Interface mutations in an antibody Fv against a non-specific lipid-transfer protein

The binder, an antibody Fv, covers two helical stretches of a plant non-specific lipid-transfer protein and the loops that follow them. This surface consists largely of small and aliphatic side chains, prolines and exposed backbone, with a lysine in one loop. All structures and effects on binding described here are computed estimates, and none has been tested by experiment.

Target sequence: ALSCGTVSADLAPCVTYLQAPNNASPPPPCCAGVKKLLAAATTTPDRQAACNCLKSAAGSIPKLNTNNAAALPGKCGVSIPYKISTSTNCNTVRF

Starting Fv: VH: QVQLQESGPGLVKPSETLSLTCTVSGGSISYSIDSWVRQPPGKGLEWIGYIYDAGYTVYNPSLKSRLTISVDMSKSQFSLTLSSATAADTAVYYCAREEWLSLLQPEYYWGQGTLVTVSS VL: DIVMTQSPLSLPVTPGEPASISCRSSQSLLRNGFNSYLAWYLQKPGQSPQLLIYLASKLASGVPDRFSGSGSGTDFTLKISRVEAEDVGVYYCMQVLTDTDTFGQGTRLEIK

The predicted pose of the binder on its target:
């Protein structure tokens, strides 16, 4: 089962990108963490658990740039079913 | 363990440039937010500015026209310059670092501070 | 700019008694109805500032549980349930909602 401890630790390198102004680039360890999360979340319950974790984390990060958060999967070359946002409806996340 | 140490001249003449360097040991500058904060003698704390690992800076508007913060990743250092110094710039200068162990757990580290006096 | 106003500016206390410090911001520090982006710092005599409370109410690592933070939006309170001699120093609130961080004026806590 995918834990929030693992999800939040894997994405720690993303914090400076998430707080940066628009048009910043995620550092390579951030994208590695995103890809690791995508590979680990193999079931719908796992993806919903990851979504809820990211939603909680978004509320904890001061100065969060929502444009950077939304752009993160694309800048890392991945497609994910959810975004880092306090407003995400995690019940609608599907694989 | 992350440690920060400020260095630079303790005395600066009016109209000259105040320059300080913060050396970071035990951490990684590559995904941290590094700040400068000052405190005039007997007064409160004033945020100066910060720099992200990618070089993006945010400056206190009252200082912005005289202020540069930069990072040298090869030396694990970040620096402050404040041009056209006046007596009002006399203060203890602190460097600080915000690191995130996870998206939920920030850690904050501070240097010991160094007094810079602007005086003829 | 968000202005942070603390009261009182000087707080003499007897050891073992509670203490309470207020901080008010000129704008709400809430984002999306979630956490308030307010931190509390202590600067002990001769030392650098240390973080006590983040997100208005969460204790920083290693901070004793006699410290607590409360409040939301624009009005915030730091409480010490039983003041100890090591708690002397200047307490600052700081908003971290916007890109340009701002500190309150500080509250000097002293043993009387």
């Amino acid at each position: 089962a995918l834990s929030c401890g693992t999800v939040s630790a894997d994405l720690a390198p993303c914090v400076t990108y998430l707080q940066a102004p628009n048009n910043a680039s995620p550092p390579p360890p951030c994208c590695a963490g995103v890809k690791k999360l995508l590979a680990a979340a193999t079931t719908t319950p796992d993806r919903q658990a990851a979504c809820n974790c990211l939603k909680s984390a978004a509320g904890s990060i001061p100065k969060l740039n929502t444009n950077n958060a939304a752009a993160l999967p694309g800048k890392c070359g991945v497609s994910i079913p959810y975004k880092i946002s306090t407003s995400t409806n995690c019940n609608t996340v599907r694989f | 363990q992350v440690q920060l140490q400020e260095s630079g001249p303790g005395l600066v003449k009016p109209s000259e440039t105040l320059s300080l360097t913060c050396t970071v040991s035990g951490g990684s500058i590559s995904y941290s937010i590094d700040s400068w904060v000052r405190q005039p003698p007997g007064k409160g704390l004033e945020w100066i500015g910060y720099i992200y690992d990618a070089g993006y800076t945010v400056y206190n508007p009252s200082l912005k026209s005289r202020l540069t913060i930069s990072v040298d990743m090869s030396k694990s250092q970040f620096s402050l310059t404040l041009s056209s110094a006046t007596a009002a710039d006399t203060a203890v200068y602190y460097c600080a670092r915000e690191e995130w162990l996870s998206l939920l757990q920030p850690e904050y580290y501070w240097g010991q501070g160094t007094l810079v006096t602007v005086s003829s | 700019d968000i202005v942070m106003t603390q009261s009182p500016l000087s707080l003499p206390v007897t050891p073992g008694e509670p203490a309470s410090i207020s901080c008010r911001s000129s704008q709400s520090l809430l984002r999306n109805g979630f956490n308030s982006y307010l931190a509390w710092y202590l600067q002990k005599p001769g030392q650098s500032p240390q973080l006590l409370i983040y997100l208005a109410s969460k204790l920083a690592s290693g901070v004793p549980d006699r410290f607590s933070g409360s409040g939301s939006g624009t009005d915030f309170t730091l409480k010490i349930s039983r003041v100890e001699a090591e708690d002397v120093g200047v307490y600052y609130c700081m908003q971290v909602l916007t890109d340009t961080d701002t500190f309150g004026q500080g509250t000097r806590l002293e043993i009387k």

Numbering is sequential along each chain and follows no antibody scheme. In the starting model, CDR-H3 lies against target Ser8, Leu11, Val15 and Ala57, CDR-H2 reaches the stretch from target Thr16 to Pro21, and the light chain covers target Gly59 to Leu64. Each variant is made from, and compared with, the best design so far, called the incumbent.

With the starting design as the baseline, heavy-chain Leu103→Ile plus light-chain Arg31→Ala sharply lowers predicted affinity. Leu103 rests against target Ser8, Leu11 and Ala57 and shares a backbone hydrogen bond with Ser8, while Arg31 bonds to the backbone of target Ile61. The variant cannot be placed reliably on the target. Branching close to the backbone at position 103 or loss of the arginine bond could be responsible.

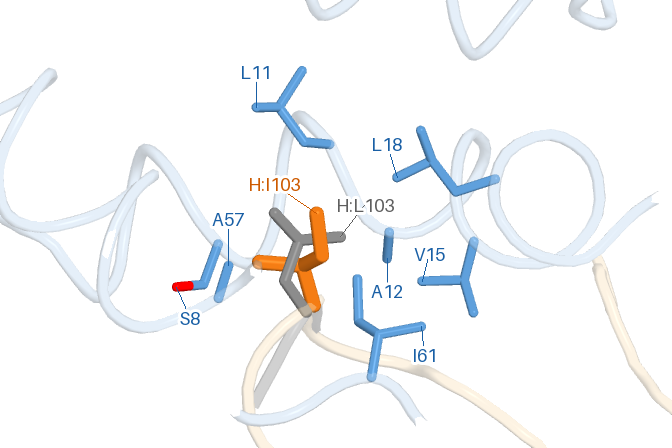
Heavy-chain Leu103→Ile is shown with the old side chain in gray, the new one in orange, and target residues including Ser8, Leu11 and Ala57 in blue. Here and below, any dashes link polar atoms that lie close in one sampled model; the text counts only contacts that most of the models share.

The main point about heavy-chain Trp100→Ile with light-chain Asp99→Tyr is that the pair greatly weakens the modelled interaction. Trp100 spans target Val15, Ile61 and Pro62, whereas Asp99 only grazes target Lys63. No dependable binding geometry emerges for the variant. Isoleucine may be too small to bridge this hydrophobic patch, but the two mutations are not separated.

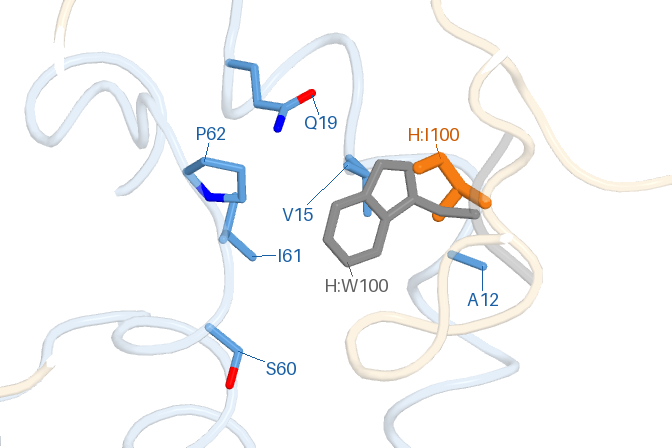
Heavy-chain Trp100→Ile is shown with target Val15, Ile61 and Pro62.

With light-chain Val96→Thr introduced, predicted affinity holds steady. The valine, in CDR-L3, sits against target Pro62, and the similarly shaped but more polar threonine only brushes Pro62 and Lys63. That packing appears to contribute little, and the starting design remains the incumbent.

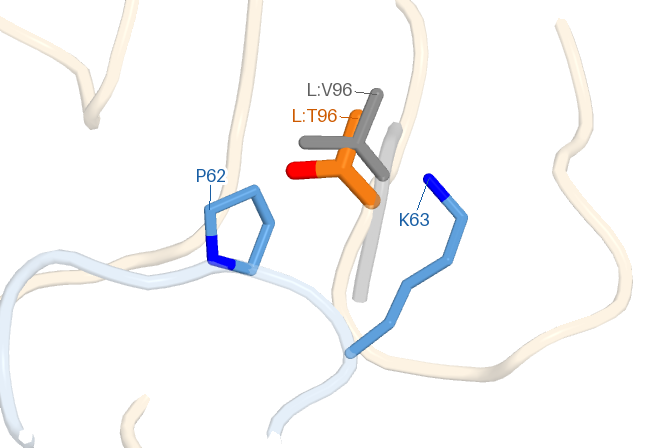
Light-chain Val96→Thr is shown beside target Pro62 and Lys63.

The variant carrying heavy-chain Leu104→Phe is predicted to outperform the incumbent. Leucine at this CDR-H3 position touches target Ser8 and Ala57. Phenylalanine keeps both and extends to target Cys4, Ser56 and Ser60. These small residues on two helices plausibly leave room for a broad ring to bury more surface. The mutation is carried forward.

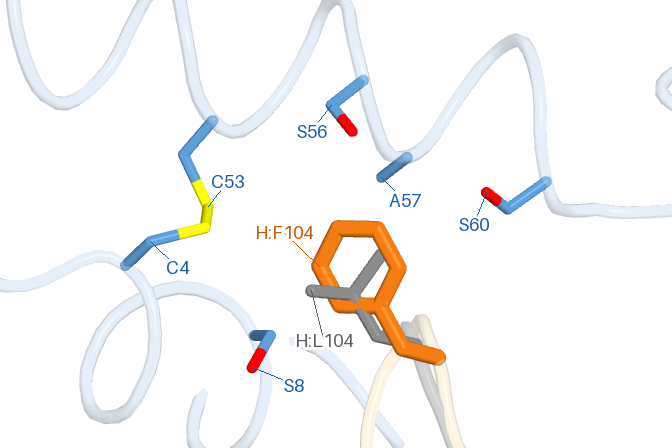
Heavy-chain Leu104→Phe is shown among target Cys4, Ser8, Ser56, Ala57 and Ser60.

With heavy-chain Leu103→Arg in place, computed binding is far weaker than for the incumbent. The leucine lies against target Ser8, Leu11 and Ala57, but the arginine variant yields no trustworthy pose. A long, charged side chain probably cannot settle on this largely nonpolar site. The earlier isoleucine variant, although confounded, is also consistent with a need for leucine's shape.

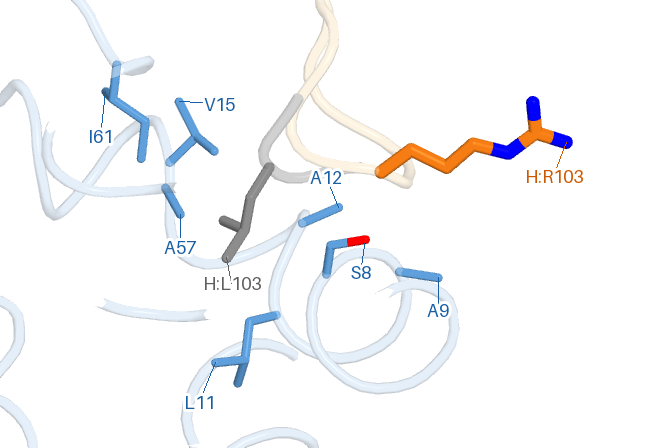
Heavy-chain Leu103→Arg is laid onto the earlier design's pose, near target Ser8, Leu11 and Ala57.

The light-chain Val96→Thr variant, now built on the design with heavy-chain Phe104, keeps the predicted binding strength of the incumbent. Packing against target Pro62 gives way to a backbone hydrogen bond with target Lys63, and light-chain Tyr37 switches its bond from the backbone of target Gly59 to that of Ile61. The exchanges seem to balance, and the mutation is not adopted here.

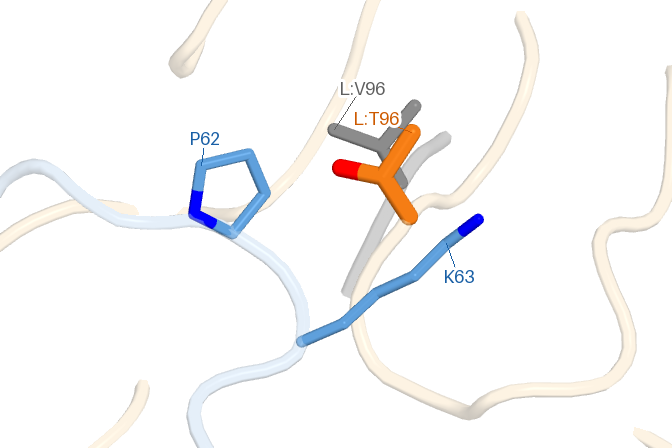
Light-chain Val96→Thr is drawn with target Pro62 and Lys63.

Relative to the incumbent, heavy-chain Tyr52→Thr greatly lowers predicted affinity. The CDR-H2 tyrosine covers target Gln19 and Ala20 and hydrogen bonds to the Gln19 backbone. Threonine makes only a marginal contact with target Thr16, and CDR-H3 contacts around target Ser8 also rearrange. Threonine retains a hydroxyl but apparently lacks the reach and surface of the ring.

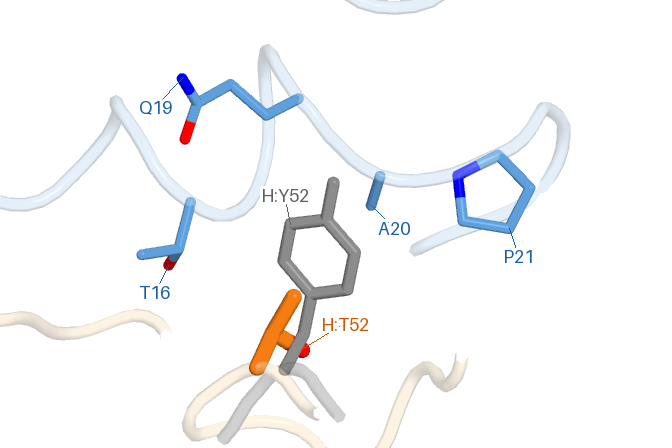
Heavy-chain Tyr52→Thr is shown with target Thr16, Gln19, Ala20 and Pro21.

The effect of heavy-chain Tyr50→Phe with light-chain Arg31→Leu is to weaken the modelled interaction. Phe50 packs against target Lys63, which the tyrosine only skims in this incumbent, while Leu31 loses the arginine's faint contact with target Leu64. Light-chain Asn32 also stops packing against target Thr86. Both mutations remove polar groups, and this variant cannot assign the loss to either.

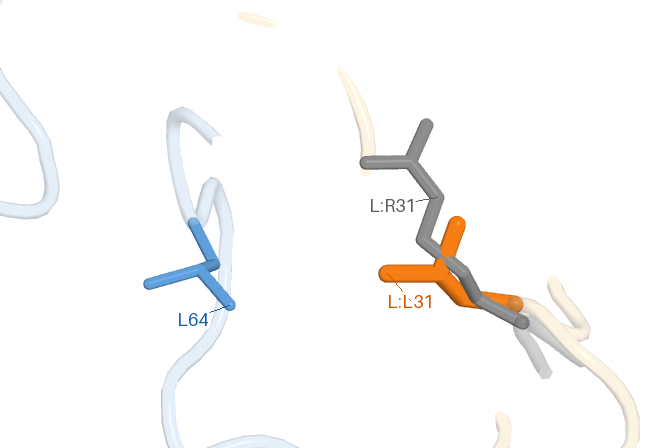
Light-chain Arg31→Leu is shown near target Leu64.

With heavy-chain Phe104→Gly and light-chain Asn32→Asp introduced, predicted affinity falls steeply. Glycine gives up the whole patch that the ring covers, whereas Asp32 retains the asparagine's hydrogen bond and packing with target Thr86. The contacts point to the missing ring, perhaps along with a more flexible CDR-H3, although neither mutation is tested alone.

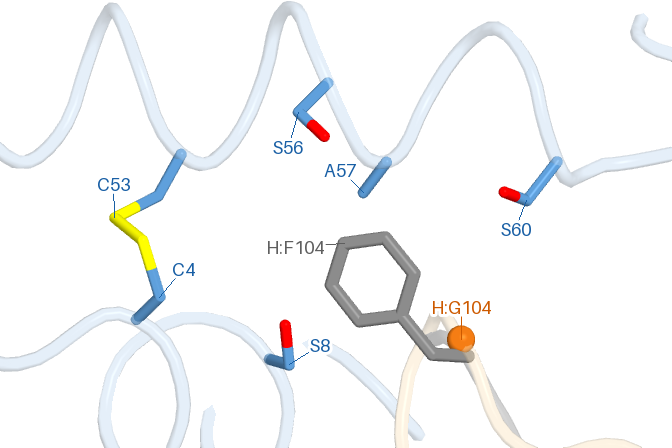
Heavy-chain Phe104→Gly is shown with target Cys4, Ser8, Ser56, Ala57 and Ser60.

The binder with light-chain Asp99→Val outperforms the incumbent in the predictions. Both side chains at this CDR-L3 position make only glancing contact with target Lys63, so the contacts do not explain the gain. The nearby lysine apparently does not require an acid at this position. Val99 is carried forward.

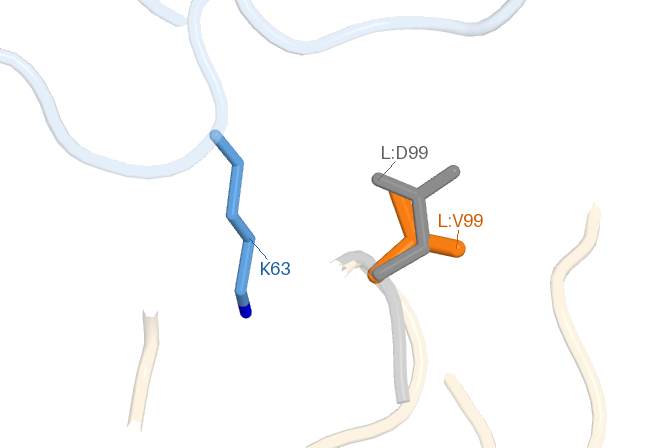
Light-chain Asp99→Val is shown beside target Lys63.

With light-chain Asn32→Asp and Val96→Thr in place, binding is predicted to be stronger than for the incumbent. Asp32 preserves the contacts with target Thr86, and Thr96 again trades packing against target Pro62 for a backbone bond to Lys63. Elsewhere, the backbones of heavy-chain Ser32 and Asp53 gain bonds to target Thr16, while heavy-chain Tyr52 loses its bond to target Gln19. Thr96 alone is neutral in earlier backgrounds, so the gain may come from Asp32 or from the combination. Both mutations are kept.

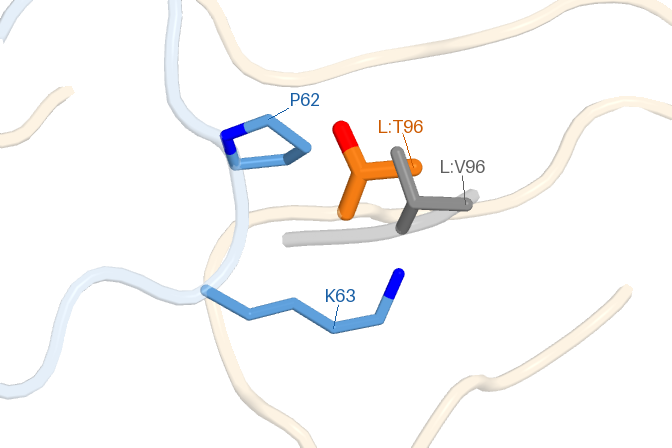
Light-chain Val96→Thr is shown next to target Pro62 and Lys63.

The modelled interaction of the heavy-chain Glu98→Gly variant loses a great deal of strength against the incumbent. The glutamate, in CDR-H3, hydrogen bonds to target Gln19, while glycine has no lasting contact. Bonds from heavy-chain Ser32 to target Thr16 and from heavy-chain Tyr50 to target Lys63 also disappear. The glutamate may therefore support the loop's shape as well as supplying a polar contact.

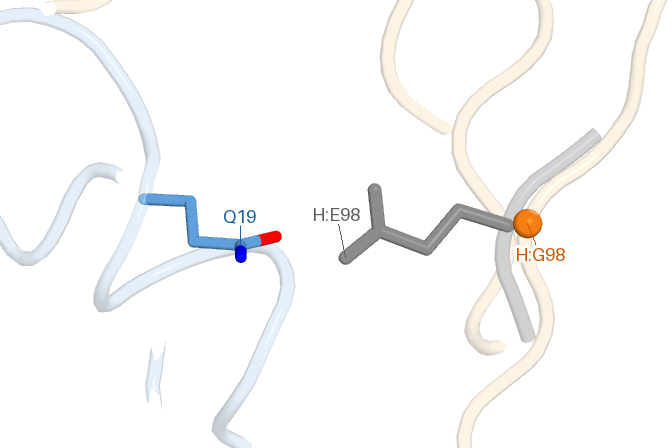
Heavy-chain Glu98→Gly is shown with target Gln19.

Compared with the incumbent, heavy-chain Tyr56→Gln keeps predicted affinity at baseline. Glutamine still lies against target Pro21 and Ala24 but lacks the tyrosine's hydrogen bond to the backbone of target Ser25. Neither that bond nor the ring seems essential at this CDR-H2 position. The incumbent retains tyrosine.

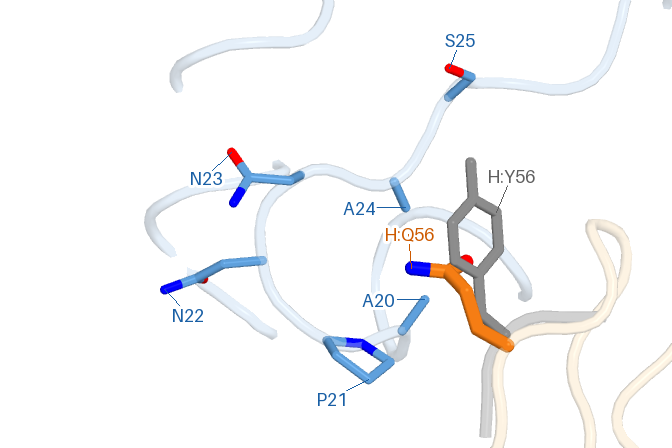
Heavy-chain Tyr56→Gln is shown along target Ala20 to Ser25.

The key observation for heavy-chain Tyr108→Arg is that it weakens the predicted interaction. The tyrosine only just reaches target Pro62, and arginine makes no stable contact. The other losses are indirect, including the bonds from heavy-chain Glu98 to target Gln19 and from heavy-chain Tyr50 to target Lys63. This suggests that Tyr108 helps position the residues that do the binding.

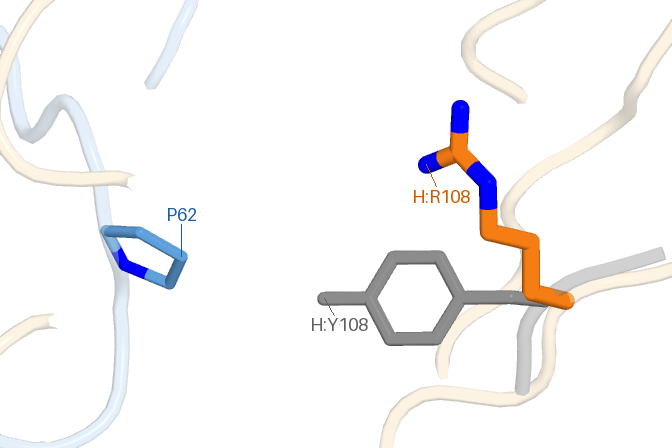
Heavy-chain Tyr108→Arg is shown near target Pro62.

With heavy-chain Tyr50→Phe introduced alone, computed affinity falls. In this incumbent the tyrosine both packs against target Lys63 and hydrogen bonds to it, and phenylalanine keeps only the packing. The hydroxyl thus appears useful, in line with the earlier double variant containing Phe50. Its bond is absent from some models, however, so the accompanying contact changes around target Val15, Thr16 and Pro21 may also matter.

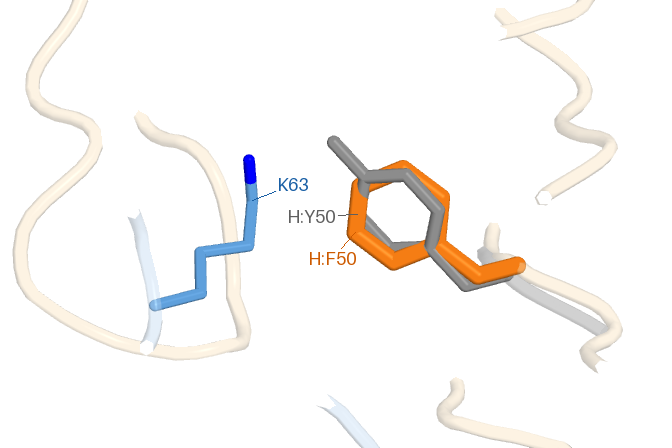
Heavy-chain Tyr50→Phe is shown beside target Lys63.

The variant with light-chain Tyr37→Phe is expected to outperform the incumbent. The CDR-L1 tyrosine bonds to the backbone of target Gly59 and touches Pro62. Phenylalanine forfeits the bond but lies across target Ser60, Ile61 and Pro62. Nearby, light-chain Phe34 gains packing with target Lys55 and Gly59, and light-chain Asn35 gains a bond to target Ser60, although some packing is lost elsewhere. Removing the hydroxyl may let CDR-L1 sit closer to the target. The mutation is retained.

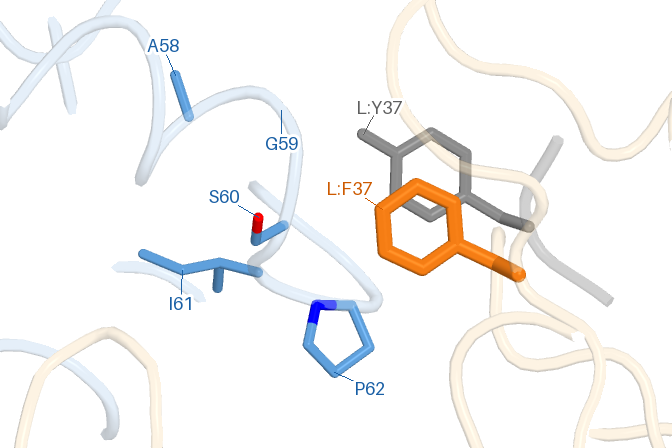
Light-chain Tyr37→Phe is shown with target Gly59, Ser60, Ile61 and Pro62.

With heavy-chain Tyr56→Ser and Trp100→Tyr in place, predicted binding is weaker than for the incumbent. Ser56 still touches target Pro21 but loses Ala24 and the bond to Ser25. Tyr100 meets target Val15 and Pro62 as tryptophan does, while several heavy-chain contacts with target Thr16 vanish. Either smaller side chain could reduce the buried surface, and their contributions are unresolved.

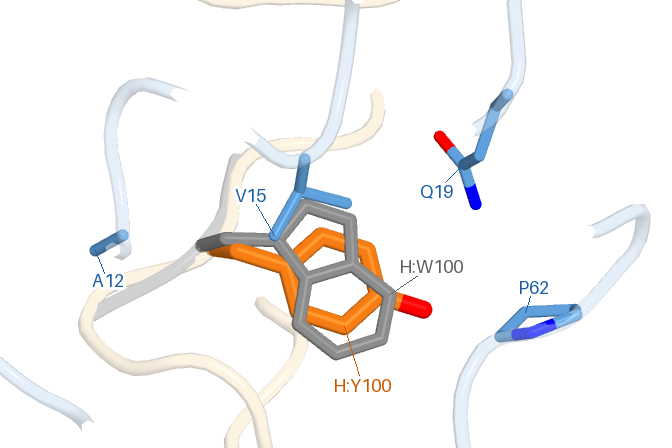
Heavy-chain Trp100→Tyr is shown with target Ala12, Val15, Gln19 and Pro62.

The best design overall combines heavy-chain Leu104→Phe with light-chain Asn32→Asp, Tyr37→Phe, Val96→Thr and Asp99→Val. It is predicted to bind far better than the starting design, and its interface is modelled with confidence.

Final Fv: VH: QVQLQESGPGLVKPSETLSLTCTVSGGSISYSIDSWVRQPPGKGLEWIGYIYDAGYTVYNPSLKSRLTISVDMSKSQFSLTLSSATAADTAVYYCAREEWLSLFQPEYYWGQGTLVTVSS VL: DIVMTQSPLSLPVTPGEPASISCRSSQSLLRDGFNSFLAWYLQKPGQSPQLLIYLASKLASGVPDRFSGSGSGTDFTLKISRVEAEDVGVYYCMQTLTVTDTFGQGTRLEIK

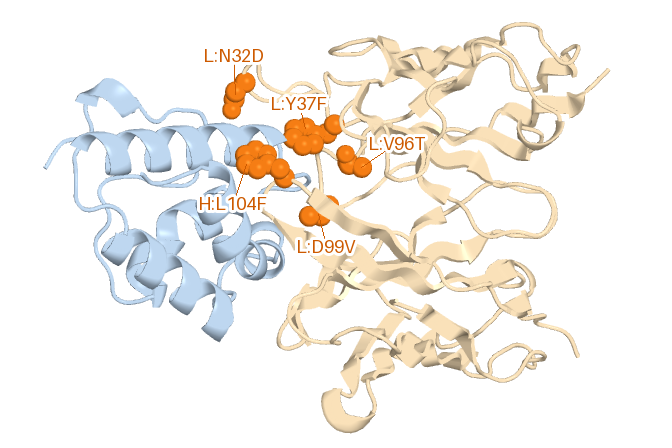
The final complex is shown with the target in pale blue, the binder in pale orange and the side chains that differ from the start as orange spheres.

Against this target, the predictions favor a hydrophobic CDR-H3 laid across the helices. Heavy-chain position 103 suits leucine against target Leu11 and Ala57, position 104 suits a phenylalanine ring over the neighboring small residues, and position 100 is best left as tryptophan, although it is changed only in double variants. Target Gln19 is best served by heavy-chain Tyr52 and Glu98. Along target Ser60 to Pro62, light-chain position 37 does better with a ring lacking the hydroxyl, whereas heavy-chain Tyr50 does better keeping its hydroxyl beside target Lys63. In the favored design, that lysine also receives a salt bridge from light-chain Asp101, packing from light-chain Val99 and backbone bonds from light-chain Thr96 and Leu97, while light-chain Asp32 holds target Thr86.

Heavy-chain position 56 tolerates glutamine, and light-chain position 96 accepts valine or threonine. The predictions disfavor arginine at heavy-chain positions 103 and 108, shortening of heavy-chain Tyr52 or Glu98, and variants that strip the aromatic bulk from heavy-chain positions 100 or 104.